The target is a RusA-like resolvase from Micrococcaceae.

Target sequence: MPELFIPQPADWINANQREHWAPRARRTKEWRRTAGLMARTARIGPYQRIHVTAHVHKKTRHAYDAHNLVPTLKAVMDGLVDAQVIPDDTNAHLTGPDPREGDARPHAPGITLTITQEETWTSH

Starting nanobody, numbered sequentially along the chain: EVQLVESGGGLVQPGRSLTLSCAASGFSVSTALMGWYRQAPGKQRELVAAIYRGMIYYADSVKGRFTISRDNAKNSIYLQMNSLRPEDTALYYCAAEGSRDDREYWGQGTQVTVSS

A model of the two together, with the target as the first chain:
């Protein structure tokens, strides 16, 4: 099944943010847009149902709680739907994402998605 | 049409437990990013716990004492608060991020007071 790398387009969107302001909305849009672009460029999908594992590559191994990135991963999943990788992000079409710590990448931080098809998609 | 309705707050003694409930309408909790926030008087609102599909986050101050959960059939999330401390006293809010519309939705809040 394909791997899809989403290069970090903006600062990470952390769950522990206490305020909602324009920089968070902009970061959400950047992550969502970039995920969609990478999926379209790689011609991922369409699929009926997928499981997604997400390896998070920070610049350093600084201690971050991987679960703090829930909002980043939601934005990335929204991007896959925008690119029509799946029809929508309901449980009928998506399991996961399952976050995992990936290797540190000082020069290429981002998220590697491993996409596993769980159902046969419809032929055209 | 999106609504979040919290319940379960109250006055309790230190060391006791409470369960907060948040009933959602207008969207499915099963795939939304949802969370519990709290705001004590004179302090900024802070995230306590969050859930998105199979992912769960807790603030360090509540790890091991609080448990967030979801019941898809009742379209609700919960916060089980154990070993309550006076510093847990706050107005607790249920919040959701819309699946595809970028909007954030908030309940009106439920007061939790931990005092002798």
């Amino acid at each position: 099944m394909p791997e899809l790398f989403i290069p970090q387009p903006a600062d990470w969107i952390n769950a522990n943010q206490r305020e909602h302001w324009a920089p968070r909305a902009r970061r959400t849009k950047e992550w969502r847009r970039t995920a969609g672009l990478m999926a379209r460029t790689a011609r991922i999908g369409p699929y009926q149902r997928i499981h997604v594992t997400a390896h998070v590559h920070k610049k350093t191994r600084h201690a971050y709680d991987a679960h703090n990135l829930v909002p980043t991963l939601k934005a990335v999943m929204d991007g896959l739907v925008d690119a029509q990788v799946i029809p929508d992000d309901t449980n009928a079409h998506l399991t996961g994402p399952d976050p995992r710590e990936g290797d540190a990448r000082p020069h290429a931080p981002g998220i590697t998605l491993t996409i596993t098809q769980e159902e046969t998609w419809t032929s055209h | 049409e999106v609504q979040l309705v919290e319940s379960g707050g109250g006055l309790v003694q230190p060391g006791r437990s409470l369960t907060l409930s948040c009933a959602a309408s207008g969207f499915s909790v099963s795939t939304a990013l949802m969370g519990w926030y709290r705001q004590a008087p004179g302090k900024q609102r802070e995230l306590v716990a969050a859930i998105y599909r199979g992912m769960i986050y807790y603030a360090d101050s509540v790890k091991g004492r609080f448990t967030i959960s979801r019941d898809n059939a009742k379209n609700s999330i919960y916060l089980q608060m154990n070993s309550l401390r006076p510093e847990d006293t706050a107005l607790y809010y249920c919040a959701a991020e819309g699946s595809r519309d970028d909007r954030e939705y908030w309940g009106q809040g439920t007061q939790v007071t931990v005092s002798s």

Every structure and binding effect described here is a computational prediction, not a measurement.

The first design changes the binder's Tyr57 to His in CDR2 and Gly98 to Leu in CDR3, and predicted affinity rises sharply. His57 keeps the tyrosine's packing against target Ala15 and Asn68, trades Asn16 for His67, and adds a hydrogen bond to Asn68. Leu98 retains the backbone hydrogen bond to target Lys74, while binder Arg100 engages target Asp78 more closely. Replacing glycine may stiffen the loop, but neither substitution can be credited alone. This design becomes the template, the basis for further substitutions and comparisons.

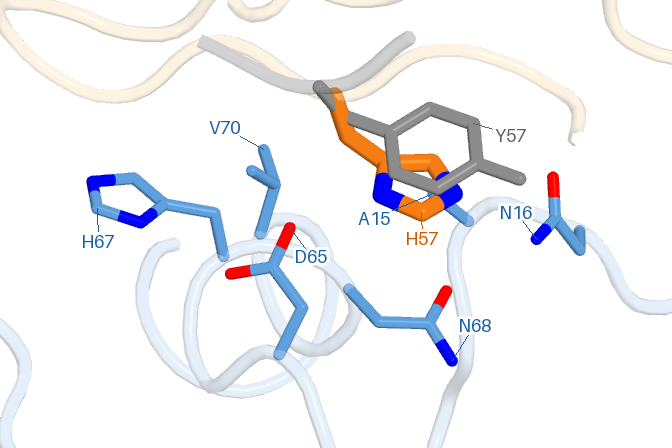
Tyr57 to His, with the old side chain gray, the new one orange, and target residues including Ala15, His67 and Asn68 blue. Dashes in these pictures mark polar contacts in a single prediction; the text counts only contacts that most of the models share.

Changing Ala59 to Thr in CDR2 leaves predicted affinity about the same. Neither residue makes lasting contact with the target. Binder His57 loses its hydrogen bond to target Asn68 at no evident cost, and the template stays.

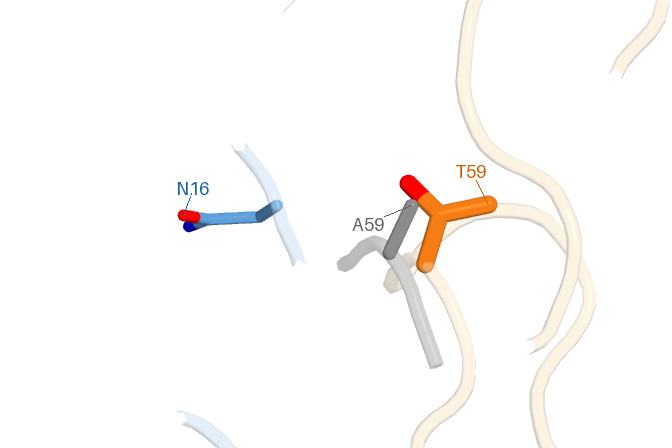
Ala59 to Thr, shown with target Asn16.

A design combining Gly54 to Ser with His57 back to Tyr, both in CDR2, is superior by the score. Gly54 only grazes target His67, whereas Ser54 rests against target Gly96 and hydrogen-bonds to the Pro97 backbone. Tyr57 gives up the hydrogen bond to target Asn68 but packs against and bonds to Asn16. Either substitution could account for the gain, and both enter the template.

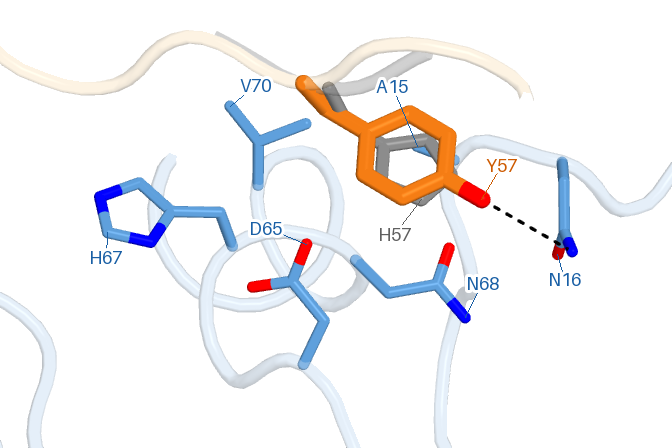
His57 to Tyr among target Ala15, Asn16, His67 and Asn68.

With Thr31 to Tyr in CDR1, predicted affinity falls. Threonine sits against target Asp89; tyrosine instead reaches Thr90 and Asn91, bonding to the latter's backbone. Binder Arg53 also loses contact with target Pro97. The new contacts apparently do not repay those lost, so Thr31 stays.

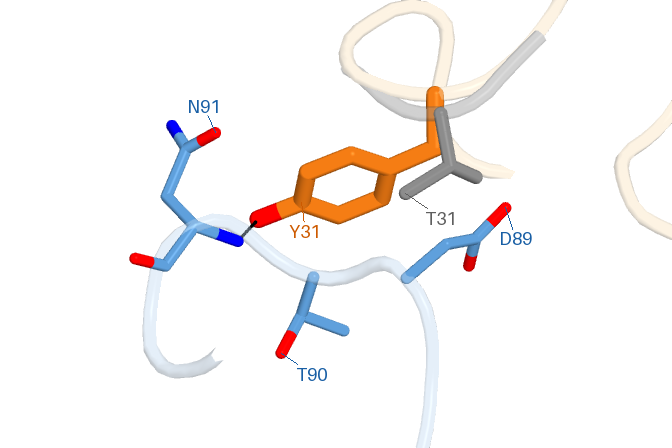
Thr31 to Tyr beside target Asp89, Thr90 and Asn91.

Leu98 to Asp in CDR3 is far inferior by the score. The backbone hydrogen bond to target Lys74 disappears, binder Glu97 loses its contact with that lysine, and binder Ser99 switches from target Asp89 to Asp78 and Arg32. Aspartate forms no salt bridge with Lys74 and seems instead to rearrange the loop. Leu98 is retained.

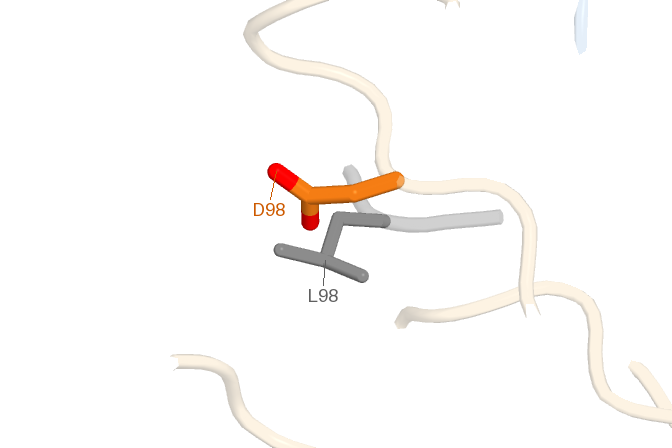
Leu98 to Asp, with no target residue near enough to be drawn.

Next door, Glu97 to Trp gives much lower predicted affinity. Glutamate forms a salt bridge with target Arg24 and lies against Lys74, while tryptophan contacts only Ala25. Binder Leu33, Arg53 and Ser54 lose contacts too. A bulky neutral ring probably suits this basic patch poorly, and the template keeps Glu97.

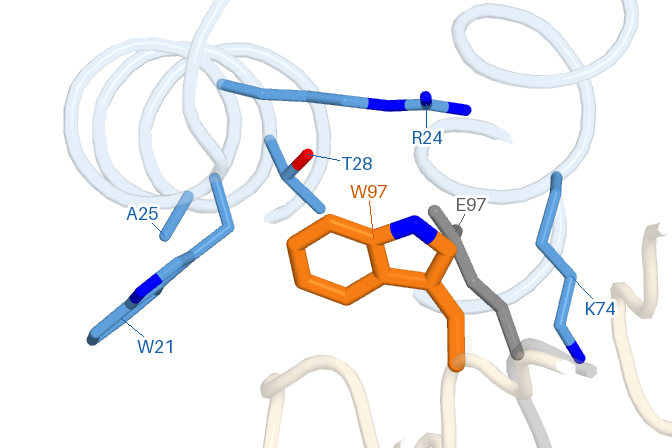
Glu97 to Trp, with target Arg24, Ala25 and Lys74.

Predicted affinity for Arg53 to Ser in CDR2 is lower than for the template. Arginine hydrogen-bonds to target Asn91 and to the backbones of Asp89, Leu94 and Gly96. Serine keeps only the Asn91 and Gly96 bonds, presumably because it is too short to span this loop. New bonds from binder Tyr52 and Ser54 do not appear to compensate, and the design is set aside.

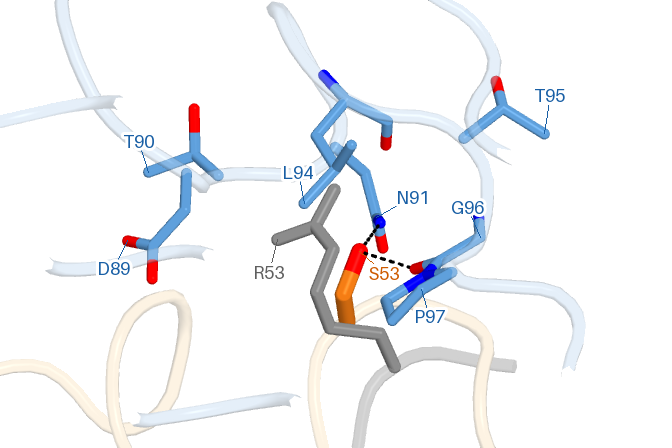
Arg53 to Ser, with target Asp89, Asn91, Leu94 and Gly96.

Pairing Arg53 to Trp with Arg103 to Leu in CDR3 gives a design inferior by the score. Tryptophan lies against target His93 and Leu94 but makes none of the arginine's hydrogen bonds, and binder Thr31 and Leu33 lose packing. Position 103 has no stable target contact with either side chain, which points to position 53 without isolating it. Neither substitution is kept.

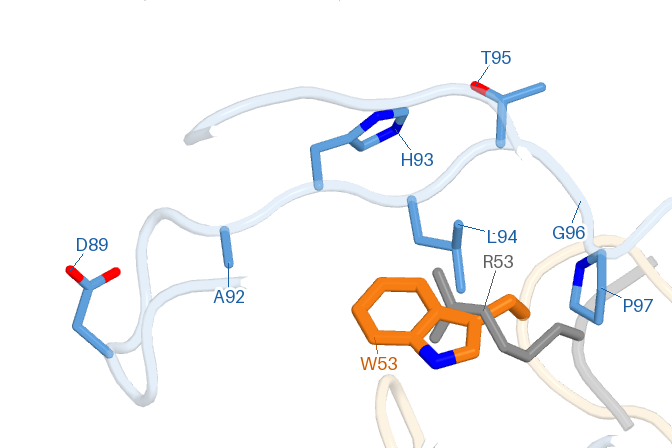
Arg53 to Trp beside target His93, Leu94 and Gly96.

When Arg53 changes to Glu, predicted affinity falls steeply. No reliable binding pose emerges, so the new contacts are unknown. Glutamate cannot donate hydrogen bonds to backbone carbonyls and may be repelled by target Asp89. Together with the serine and tryptophan designs, this suggests that the loop favors a long, positive hydrogen-bond donor. Arg53 stays.

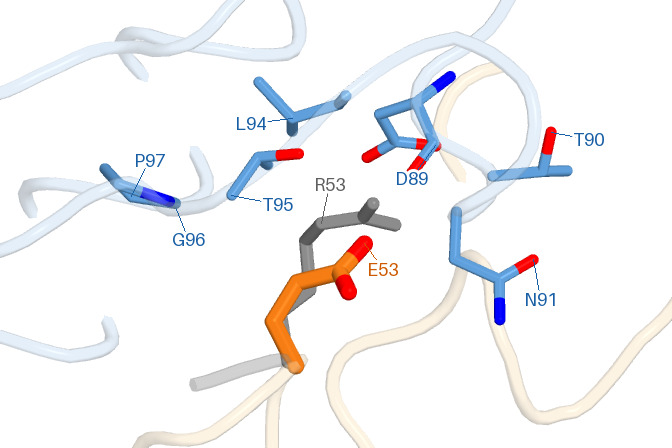
Arg53 to Glu, with target Asp89, Asn91, Leu94 and Gly96.

Leu33 to Val in CDR1, together with Tyr52 to Asn in CDR2, is far inferior by the score and is discarded. In the template, both residues cover target Val70 and Lys74, with Leu33 also reaching Pro71 and Tyr52 reaching Met77 and Pro97. The variant cannot be placed with confidence. Smaller side chains plausibly leave this largely nonpolar helical surface poorly covered.

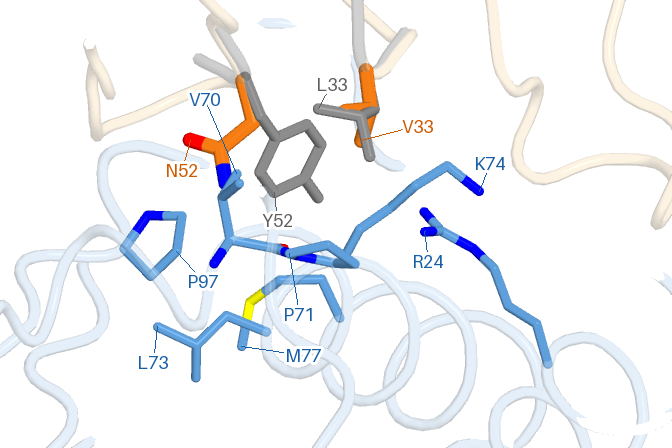
Tyr52 to Asn and Leu33 to Val, laid onto the template's pose, with target Val70, Pro71, Lys74 and Met77.

For Tyr52 to Arg with Ile56 to Tyr, both in CDR2, predicted affinity is much lower. The pose is again uncertain. Ile56 only brushes target His67, whereas Arg52 would replace a well-packed ring with a positive charge near target Lys74. That is a plausible cause, though the two effects are not separated. The template is unchanged.

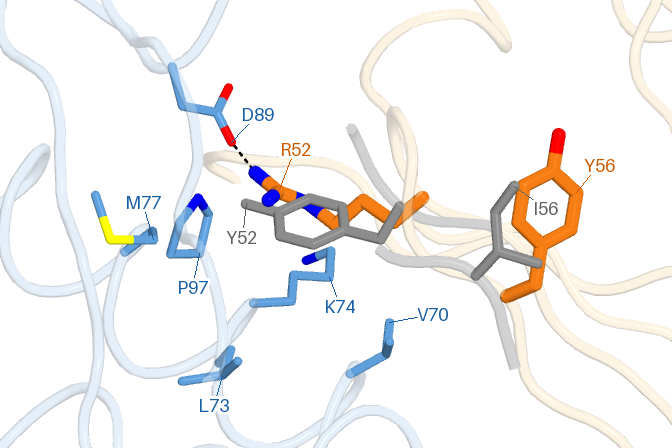
Tyr52 to Arg and Ile56 to Tyr, with target Val70, Lys74, Met77 and Pro97.

Met55 to Ile in CDR2 makes predicted affinity rise. Both side chains nestle against target His67, Val70, Leu73 and Pro99, and binder Arg53 loses its contact with target Pro97, so the contacts do not explain the gain. The branched, less flexible isoleucine may pay a smaller price for settling into this hydrophobic site. Ile55 joins the template.

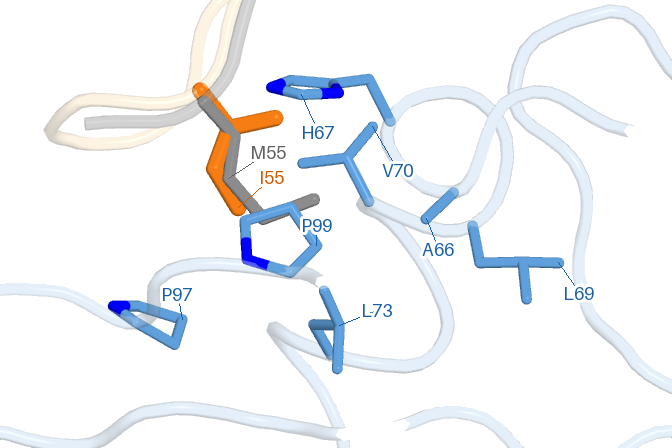
Met55 to Ile among target His67, Val70, Leu73 and Pro99.

In CDR3, Ser99 to Leu with Asp102 to Asn is markedly inferior by the score. Leucine touches target Asp89 but lacks the hydroxyl that bonds to it, while position 102 stays against target Thr28. Binder Arg53 also loses its bonds to the target Leu94 and Gly96 backbones. These lost hydrogen bonds may explain the result, although removing the charge at 102 could contribute. Both substitutions are dropped.

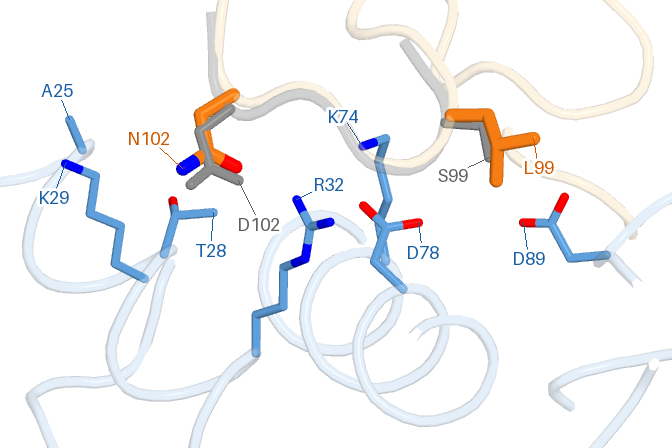
Asp102 to Asn and Ser99 to Leu, with target Thr28, Arg32 and Asp89.

With Ser54 to Gly and Ile55 to Phe in CDR2, predicted affinity falls a long way. Ser54 now only skims target Gly96, Pro97 and Asp98, and glycine makes no lasting contact. Phenylalanine meets the same target residues as isoleucine, so the contacts reveal little. The ring may fit less well, or glycine may loosen the loop. Ser54 and Ile55 remain.

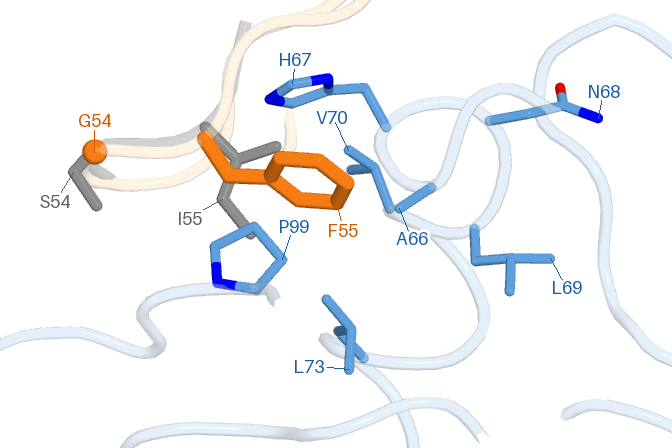
Ile55 to Phe and Ser54 to Gly, with target His67, Val70, Leu73 and Pro99.

Arg100 to Asp in CDR3 yields lower predicted affinity. Arginine forms a salt bridge with target Asp82, lies against Asp78 and Val81, and bonds through its backbone to Arg32 and Asp78. Aspartate holds none of these contacts. The nearby acidic residues seem to favor a positive side chain despite the closeness of target Arg32, and Arg100 is kept.

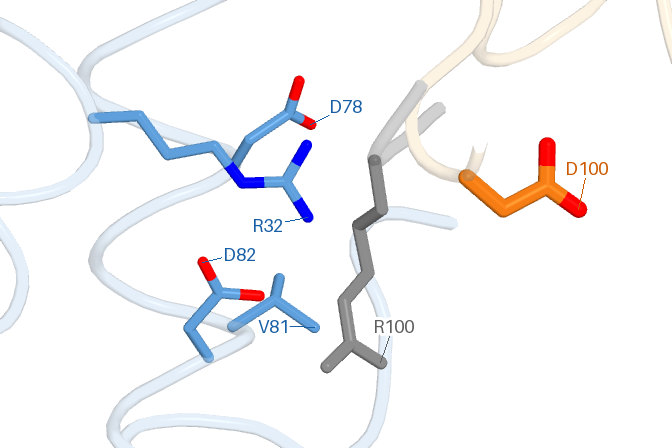
Arg100 to Asp, with target Arg32, Asp78, Val81 and Asp82.

The design carrying Tyr57 to Arg in CDR2 and Ser99 to Ala in CDR3 is far inferior by the score. Tyrosine spreads across target Ala15, Asn16, Asp65, His67 and Asn68, whereas arginine engages only Asn68. Alanine cannot make the serine's hydrogen bond to target Asp89. Either loss could matter, and the template stands.

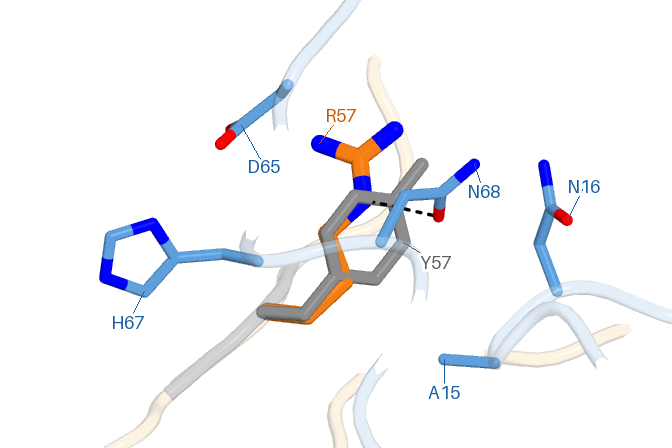
Tyr57 to Arg, with target Ala15, Asn16, His67 and Asn68.

Combining Arg100 to Trp and Asp101 to Asn in CDR3 gives far lower predicted affinity. Neither new residue holds a target contact, and binder Ser99 again leaves target Asp89. Asp101 is only marginally involved in the template, so the loss of the arginine's salt bridge and packing is a likely contributor, as with Asp100. This design is not carried forward.

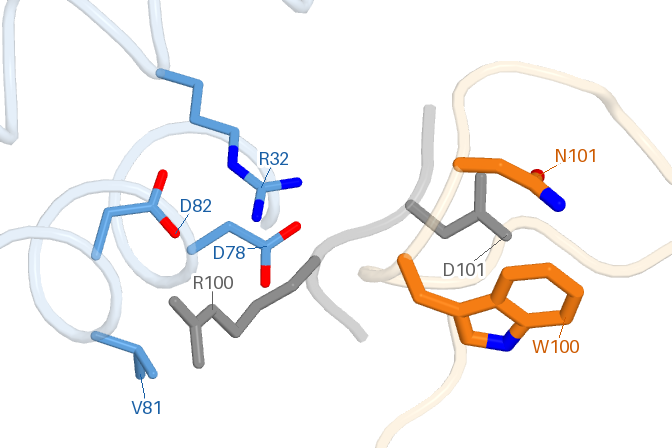
Arg100 to Trp and Asp101 to Asn, with target Arg32, Asp78, Val81 and Asp82.

The best design overall carries Gly54 to Ser, Met55 to Ile and Gly98 to Leu. Its predicted affinity is far higher than the starting nanobody's, and its interface is modelled with confidence.

Final sequence: EVQLVESGGGLVQPGRSLTLSCAASGFSVSTALMGWYRQAPGKQRELVAAIYRSIIYYADSVKGRFTISRDNAKNSIYLQMNSLRPEDTALYYCAAELSRDDREYWGQGTQVTVSS

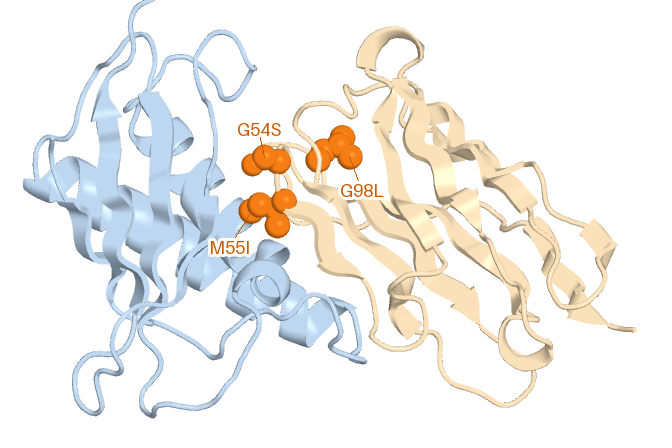
The final complex, with the target pale blue, the binder pale orange, and side chains that differ from the start as orange spheres.

The predictions favor a binder that covers the target helix around Val70 with nonpolar and aromatic side chains: Leu33, Tyr52 and Ile55, with isoleucine preferred to methionine. Beside them, a ring at binder position 57 spans target Ala15, His67 and Asn68. Complementary polar groups surround this core. Binder Arg53 bonds along the target loop from Asp89 to Gly96, binder Glu97 pairs with target Arg24, binder Ser99 bonds to target Asp89, and binder Arg100 pairs with target Asp82. Ser54 and Leu98 belong to the favored binder too, though each arrives alongside another substitution.

The predictions disfavor reversing the charge at binder positions 53 or 100, shortening Arg53, placing aspartate at 98, and putting large rings at 31 or 97. Paired substitutions also argue, less directly, against losing the Tyr52 ring or the Ser99 hydroxyl, and against large aromatics at 53, 55 or 100.